Engineer: The target is a DUF190 domain-containing protein from Massilia: MAIDLFCYSSNSKEELGLVIKGLSAQVEEFYSNKFIVSLAREASQIHHEIAMEHGLNARSLFLIRVNEKNAVEELPELVSMVKNIVGGNKVIVLLENEKLL

The starting antibody Fv, numbered sequentially along each chain, is: VH: DVQLQESGPSLVKPSQTLSLTCSVTGDSILAHGISWIRKFPGNRLEYMGYVTFSGRTGYNPSLKSRISITRDTSKNQYYLDLNSVTTEDTATYYCANLLLDYWGQGTLVTVSA VL: DIVLTQSPATLSVTPGNSVSLSCRASQSVSYILHWYQQKSHESPRLLIKYTLLLESGIPSRFSGSGSGTDFTLSINSVETEDFGMYFCQQAKRFPFTFGGGTKLEIK

In silico complex, binder last:
């Protein structure tokens, strides 16, 4: 089972990379291996367009893979954590690259 | 906005169990995990442990098996139990979210014979 | 446990001057270090997260720097509302730990 959260950010790839280290440590502590946090990537033109449909000028992104079926109930808490760590005005989270969370 | 409020007794006798409640308000549908932190006289802060919304816990080893953190999501309430207290457990107790960016007001608990 | 040592314990300053507060970790915490302010009769308030990131609503006169084991909170042009306790906190390794605090007081 693979559910991916696309986390688009207005931070640069380098800035997001620093934040992701903190996020990864917290996700590992609170959720063990229920979620897998990717490295930061530069936003391509397509990524930029998708994020802009939701009002964000994305410079970078990362993915969180939901690694266990029972982890879906944790998604609201995880999304709140992502927004707190990255900045609520600097990130949007799309379920399967479609649904704004 | 999310608001956190600690409640419970202000005085507990040695050897008893200290029981506190953290009530969460301000967002009726958000899932929240909670951390417990205490501040001793002399301004020393200690992270005690957490419970996630799904019920996963982590406890500071310094509290060994004395600590239990539980929750009742239907009431948006989270509970701290600290067993076998001594005067050294006198502190102001805070609840906060998992990332410690929202804190309750704190409640002073004195352990005295 | 990772021990965070803050210095100085007390810092007296005249409003308008700038100050720096030190936090030193017993082992590397990378950049996973946060700063809190606590005024009398209030709860701790997050100022800086992940060494560098200013929390929403915090004045820009606050800034953070450092990495690994040595961290600094800087306050440019201290204002009267800035007096109180300042704590650093690491979240790299459980259990999370706090420094002993620095009291910022009026000179």
């Amino acid at each position: 089972m693979a559910i991916d959260l696309f986390c688009y950010s207005s931070n640069s790839k380098e800035e997001l990379g620093l934040v992701i280290k903190g996020l990864s440590a917290q996700v590992e502590e609170f959720y063990s291996n229920k979620f897998i946090v990717s490295l930061a990537r530069e936003a391509s033109q397509i990524h930029h367009e998708i994020a802009m449909e939701h009002g964000l000028n994305a410079r970078s992104l990362f993915l969180i893979r939901v690694n266990e079926k029972n982890a879906v109930e944790e998604l609201p808490e995880l999304v709140s954590m992502v927004k707190n760590i990255v900045g609520g005005n600097k990130v949007i989270v799309l379920l399967e690259n479609e649904k704004l969370l | 906005d999310v608001q956190l409020q600690e409640s419970g007794p202000s005085l507990v006798k040695p050897s008893q169990t200290l029981s506190l409640t953290c009530s969460v308000t301000g967002d009726s549908i958000l899932a929240h995990g909670i951390s417990w932190i205490r501040k001793f006289p002399g301004n020393r802060l200690e992270y005690m442990g957490y419970v996630t919304f799904s019920g996963r816990t982590g406890y500071n080893p310094s509290l060994k098996s004395r600590i239990s953190i539980t929750r009742d999501t239907s009431k948006n309430q989270y509970y701290l139990d600290l067993n076998s207290v001594t005067t050294e457990d006198t502190a102001t107790y805070y609840c906060a979210n998992l990332l410690l960016d929202y804190w309750g007001q704190g409640t002073l608990v004195t352990v005295s014979a | 446990d990772i021990v965070l040592t803050q210095s100085p314990a007390t810092l007296s300053v005249t409003p308008g001057n700038s100050v720096s507060l030190s936090c030193r970790a017993s082992q590397s915490v990378s950049y996973i270090l946060h700063w809190y302010q606590q005024k009398s009769h209030e709860s701790p308030r997050l100022l800086i997260k992940y060494t560098l990131l200013l929390e929403s609503g915090i004045p820009s006169r606050f800034s953070g720097s450092g990495s690994g084991t040595d961290f600094t909170l800087s306050i440019n042009s201290v204002e009267t509302e800035d007096f109180g306790m300042y704590f650093c906190q690491q979240a790299k390794r459980f259990p999370f730990t706090f420094g002993g605090g620095t009291k910022l007081e009026i000179k």

Analyst: Every structure and outcome here is a computed prediction, without experimental confirmation.

Engineer: The first trial is VH L99A+D101T, in CDR-H3. Leu99 rests against target Gln26, Met81 and Ile85, and Asp101 hydrogen-bonds to target Asn84. Keep or toss?

Analyst: Either; predicted binding is about unchanged, so the starting design remains the parent. VH Ala99 only grazes the target and Thr101 touches target Asn84. New packing elsewhere may offset lost hydrogen bonds.

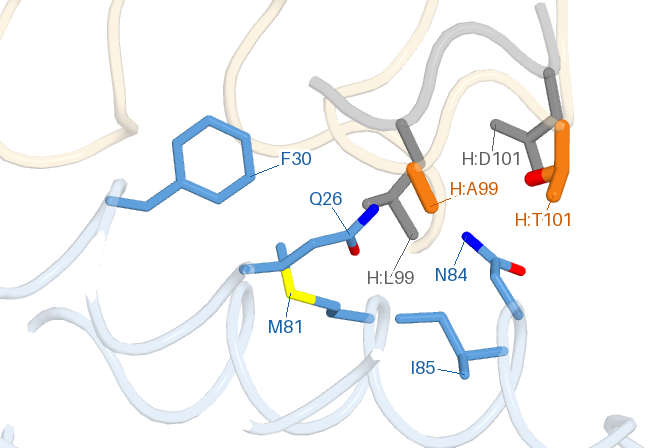
VH L99A+D101T near target Gln26, Met81 and Asn84, with old side chains gray, new ones orange and target residues blue. In every panel, a dashed line is a polar contact in that particular model; only those that persist from model to model count as bonds in the text.

Engineer: In VH H32D + VL Y31K, His32 skims target Glu77 and Tyr31 lies against target Leu18. Stronger or weaker?

Analyst: Much weaker in the prediction. No reliable pose emerges, so contacts cannot show which swap is responsible.

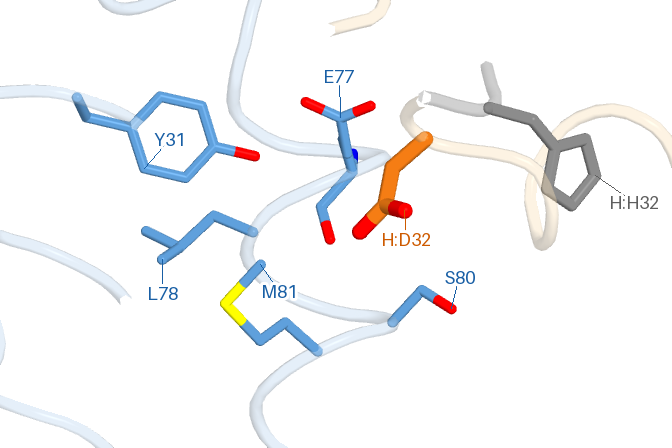
VH H32D laid onto the parent's pose, near target Glu77, Ser80 and Met81.

Engineer: VH H32N + VL A91S changes that histidine and a CDR-L3 alanine whose backbone bonds to target Gln26. Enhancing, neutral or detrimental?

Analyst: Enhancing, as modelled, and this becomes the parent. VH Asn32 packs against target Glu77, while VL Ser91 keeps the backbone bond and adds a side-chain bond to target Gln26. A small hydroxyl plausibly suits that amide, though either swap could supply the gain.

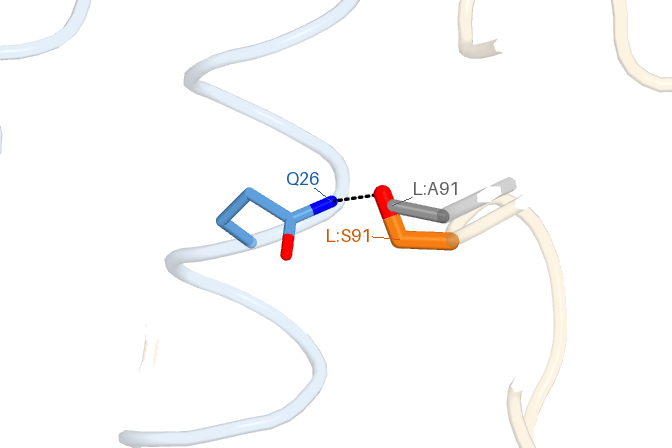
VL A91S beside target Gln26.

Engineer: In VH S54L + VL F96Q, Ser54 hydrogen-bonds to target Glu74, and Phe96 contacts target Glu29 and Phe30. How would you classify the variant?

Analyst: Strongly affinity-reducing by prediction, with no dependable pose. Leucine lacks the bonding hydroxyl and glutamine the aromatic face, and either loss could matter.

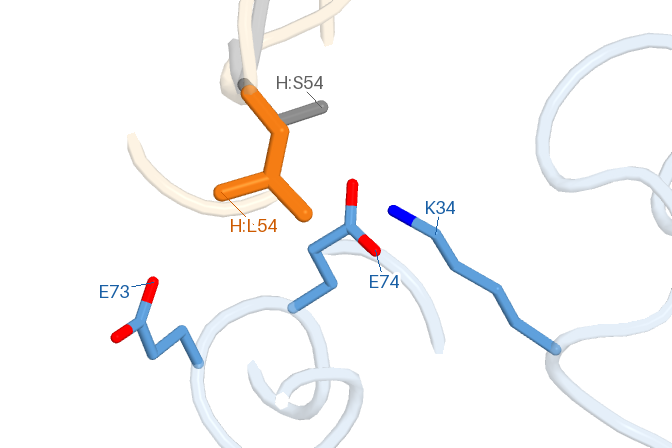
VH S54L laid onto the parent's pose, near target Lys34, Glu73 and Glu74.

Engineer: VH N32D + VL F94Y replaces residues touching target Glu77 and Glu29, respectively. Does the binder become less sticky?

Analyst: Yes, it is predicted to be far less sticky, and its placement is uncertain. Aspartate may be repelled by target Glu77 in this parent, but the tyrosine's effect cannot be separated out.

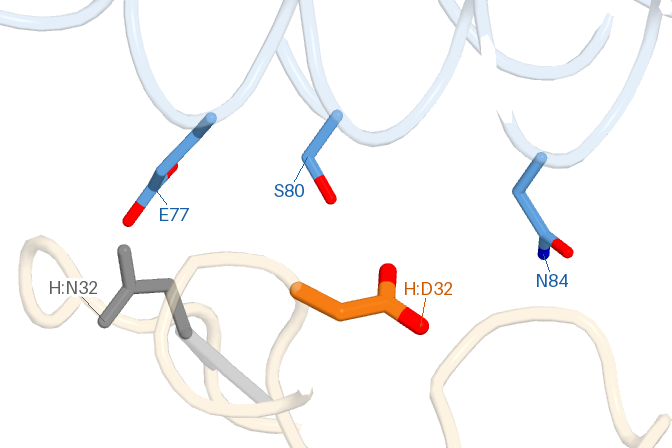
VH N32D near target Glu77, Ser80 and Asn84.

Engineer: In VH I29E+D101T, Ile29 in CDR-H1 touches target Pro76 and bonds through its backbone to target Ser80. Asp101 bonds to target Asn84. Does this bind better?

Analyst: Yes, computed binding improves, making this the parent. VH Glu29 has no lasting contact, while Thr101 both bonds to and packs against target Asn84. Threonine's hydroxyl and methyl may suit that double role, although it brought no net gain alongside L99A.

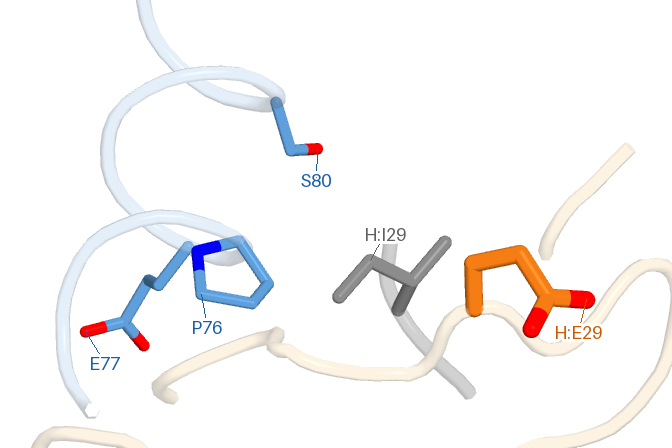
VH I29E near target Pro76, Glu77 and Ser80.

Engineer: In VH A31L+F53R, Ala31 sits against target Pro76 and Glu77, and the backbone of Phe53, in CDR-H2, bonds to that glutamate. Keep or toss?

Analyst: Toss; predicted binding worsens sharply and the pose changes. VH Leu31 has no stable contact, and the Arg53 backbone bonds to target Glu53 instead. Perhaps this parent cannot accommodate the pair in its original pose.

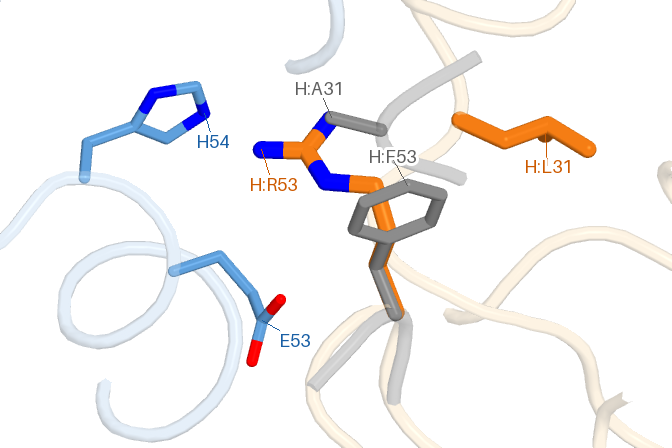
VH A31L+F53R near target Glu53 and His54, with the parent laid onto the new pose.

Engineer: VH E29D+F53R shortens Glu29, which has no steady partner, and replaces the same phenylalanine by target Glu77. Stronger or weaker?

Analyst: Far weaker, as computed, with no trustworthy pose to explain it. F53R is shared with the previous trial, but neither isolates it.

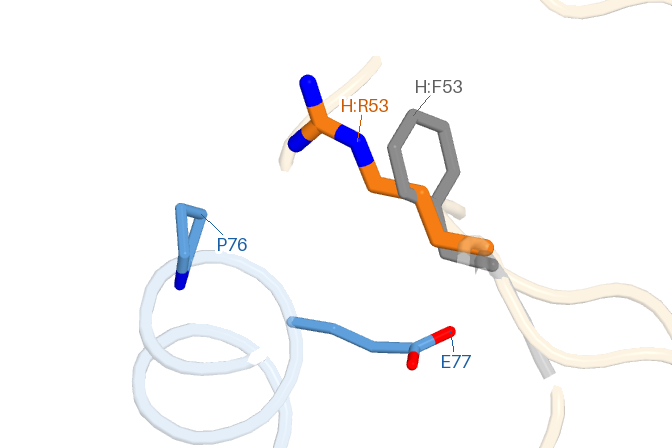
VH F53R near target Pro76 and Glu77.

Engineer: Take VH E29D+N32D+L99A + VL Y31T. VH Glu29 is unengaged, Asn32 brushes target Glu77 and Ser80, and Leu99 contacts target Leu23, Gln26, Met81 and Ile85. VL Tyr31 meets target Leu18. Enhancing, neutral or detrimental?

Analyst: Enhancing in the prediction, and all four swaps enter the parent. VH Asp32 lies against target Ser80 and Met81 and hydrogen-bonds to target Asn84, which VH Ala99 also touches. The VH Asp29 and Leu30 backbones bond to target Ser80 and Asn84, respectively, while VH Thr101 loses its bond. VL Thr31 retains the target Leu18 contact.

Both earlier variants with VH Asp32 kept Leu99. Shrinking that leucine may let CDR-H1 settle against the target helix, giving aspartate an amide partner away from target Glu77, though the swaps are not separated.

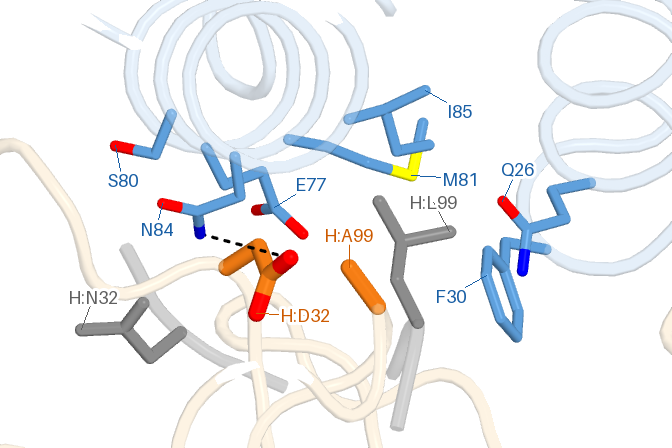
VH N32D+L99A near target Ser80, Met81, Asn84 and Ile85.

Engineer: VH D32T+R56N + VL L53I changes that aspartate, along with VH Arg56, which bonds to target Ser32 and the Phe30 backbone and packs against target Phe30 and Tyr31. VL Leu53 touches target Glu15. How does this variant classify?

Analyst: Affinity-reducing, as modelled. VH Thr32 touches target Glu77 and lacks the Asn84 bond. VH Asn56 keeps the backbone bond and gains one to target Glu74, but loses arginine's other contacts. VL Ile53 still meets target Glu15. The losses probably outweigh removing a positive charge near target Lys34.

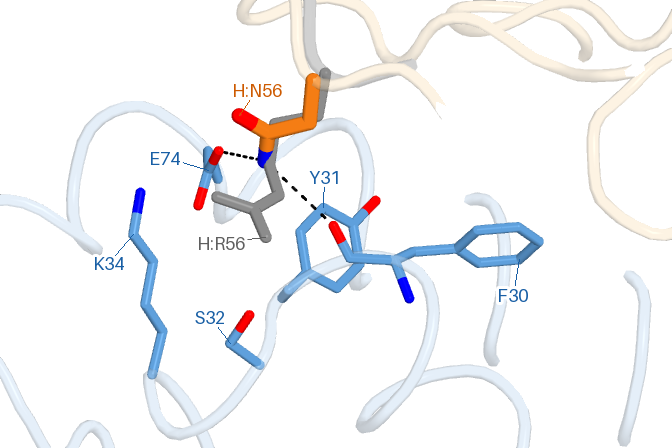
VH R56N among target Phe30, Tyr31, Ser32, Lys34 and Glu74.

Engineer: In VH A31L+F53R + VL R93K, Ala31 now grazes target Glu77 and Ser80, Phe53 packs and backbone-bonds to target Glu77, and Arg93 has no steady contact. Less sticky?

Analyst: No, stickier by prediction, and this becomes the parent. VH Arg53 keeps both contacts, VH Leu31 skims target Ser80, and VL Lys93 stays unengaged, so contacts explain little. Arginine may complement target Glu77, but the same VH pair fared badly earlier, suggesting that the rearranged CDR-H1 or the VL swap matters.

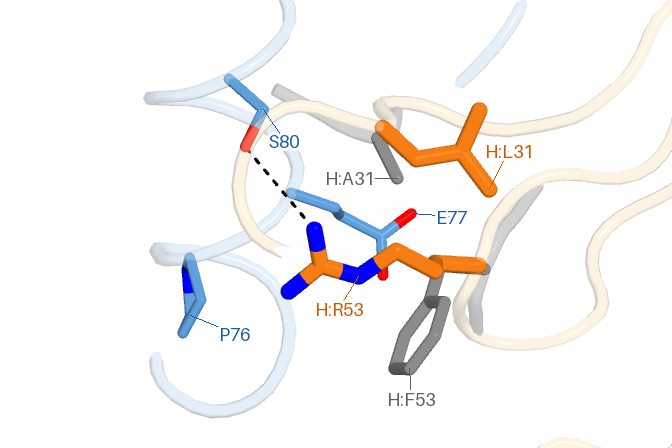
VH A31L+F53R near target Pro76, Glu77 and Ser80.

Engineer: In VH L98I + VL S30Q+F96D, Leu98 and Phe96 both press on target Phe30, while Ser30 brushes target Lys21. Does it bind better?

Analyst: No, predicted binding is far worse. VH Ile98 still reaches target Phe30, but neither new VL residue holds a contact, and VH Tyr50 loses its packing and its bond to the backbone of target Glu29. An acid seems a poor substitute for a ring beside that aromatic and acidic pair.

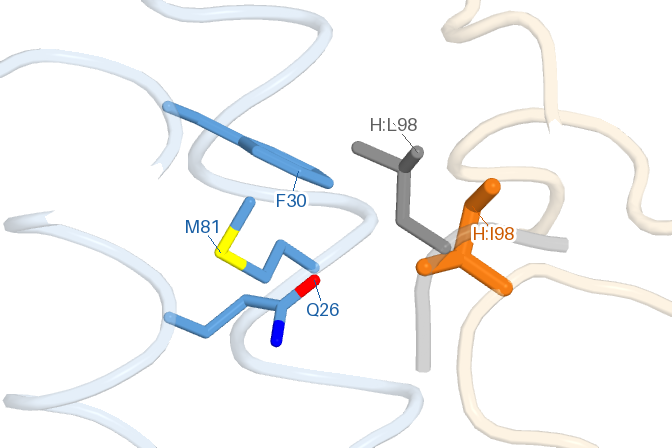
VH L98I near target Gln26, Phe30 and Met81.

Engineer: Consider VH Y50F+R53N+Y102A + VL S91W. VH Tyr50 bonds to target Glu29's side chain and backbone and packs against target Glu29 and Phe30. VH Arg53 holds target Glu77, Tyr102 grazes target Asn84, and VL Ser91 now only skims target Ala25 and Gln26. Keep or toss?

Analyst: Toss; computed binding falls steeply. VH Phe50 retains only target Phe30, Asn53 touches target Glu77 without the backbone bond, and Ala102 is disengaged. VL Trp91 leans on target Gln26. Losing the VH Tyr50 hydroxyl is a likely contributor among the four changes.

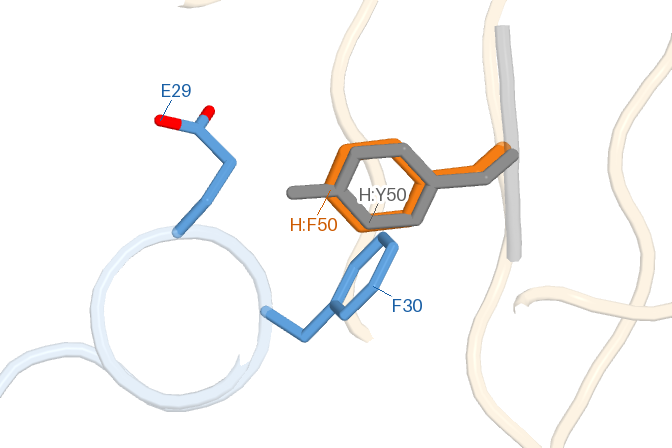
VH Y50F beside target Glu29 and Phe30.

Engineer: In VH D32S+L98Y+Y102R + VL F94W, Asp32 engages target Ser80, Met81 and Asn84, and Leu98 meets target Phe30. Tyr102 brushes target Asn84, and Phe94 rests on target Glu29. Stronger or weaker?

Analyst: Much weaker, as modelled. VH Ser32 keeps only target Ser80, Arg102 has no steady partner, and VL Trp94 scarcely reaches target Glu29. VH Tyr98 adds a bond to target Gln26, but VH Tyr50 loses its hold on target Glu29. The larger rings may crowd that patch.

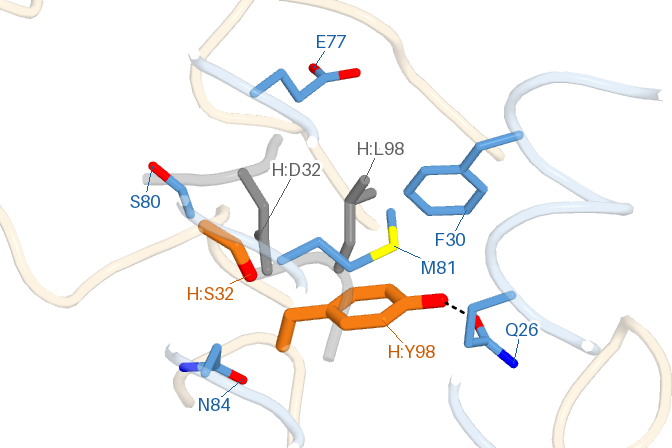
VH D32S+L98Y near target Gln26, Phe30, Ser80 and Asn84.

Engineer: VH D32H + VL I32L+F96W replaces the same aspartate, an isoleucine against target Lys21 and Gly22, and the phenylalanine on target Phe30. Enhancing, neutral or detrimental?

Analyst: Strongly detrimental to predicted affinity. VH His32 packs along the helix but trades the target Asn84 bond for one to the Ser80 backbone. VL Leu32 preserves its contacts, while VL Trp96 meets target Glu29 instead of Phe30. VH Tyr50 loses its bond to that glutamate's backbone, so added bulk may disturb both patches.

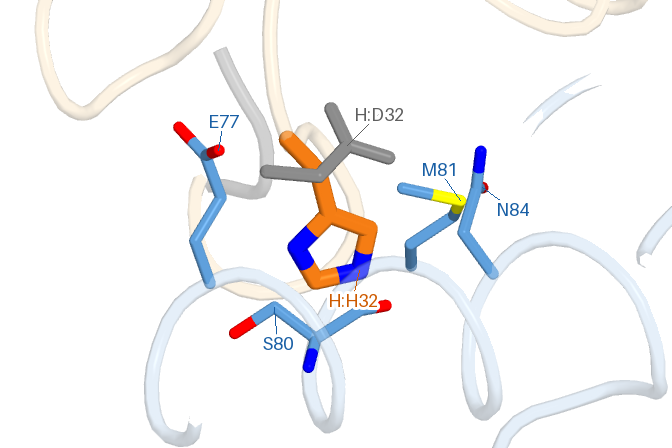
VH D32H near target Ser80, Met81 and Asn84.

Engineer: Which design is best overall?

Analyst: The parent from the eleventh trial, predicted to bind far better than the start, with a confidently modelled interface. It carries VH I29D+A31L+H32D+F53R+L99A+D101T and VL Y31T+A91S+R93K: VH: DVQLQESGPSLVKPSQTLSLTCSVTGDSDLLDGISWIRKFPGNRLEYMGYVTRSGRTGYNPSLKSRISITRDTSKNQYYLDLNSVTTEDTATYYCANLALTYWGQGTLVTVSA VL: DIVLTQSPATLSVTPGNSVSLSCRASQSVSTILHWYQQKSHESPRLLIKYTLLLESGIPSRFSGSGSGTDFTLSINSVETEDFGMYFCQQSKKFPFTFGGGTKLEIK

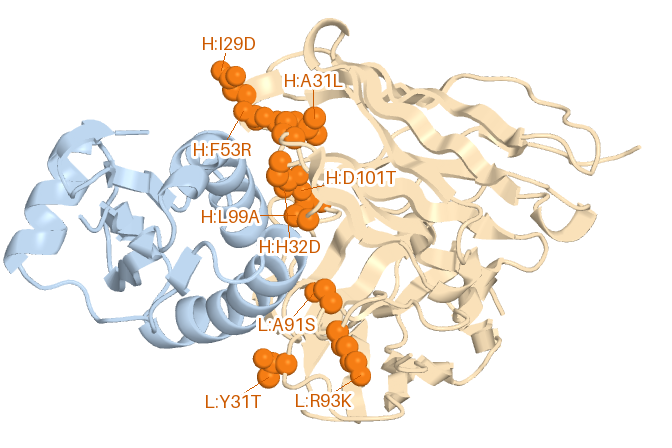
The final complex, with the target pale blue, the binder pale orange and side chains that differ from the start as orange spheres.

Engineer: What does this target want from a binder?

Analyst: Around target Glu29 and Phe30, the predictions favor a hydrogen-bonding tyrosine at VH 50 and hydrophobic packing from VH Leu98 and VL Phe94 and Phe96. Along target Ser80 to Ile85, they favor VH Asp32 paired with a small residue at VH 99. VH Ser54 offers a hydroxyl to target Glu74 and Glu77, with VH Arg53 alongside, and the long VH Arg56 spans target Phe30 to Ser32. VL Thr31, Ile32 and Tyr50 cover the helix around target Leu18 and Gly22.

They disfavor variants that remove the VH 50 or 54 hydroxyl, make VL 96 polar, or enlarge the residues around target Phe30. Because the swaps come in groups, these preferences are inferences, and a swap that fares badly in one parent can belong to an improvement in another.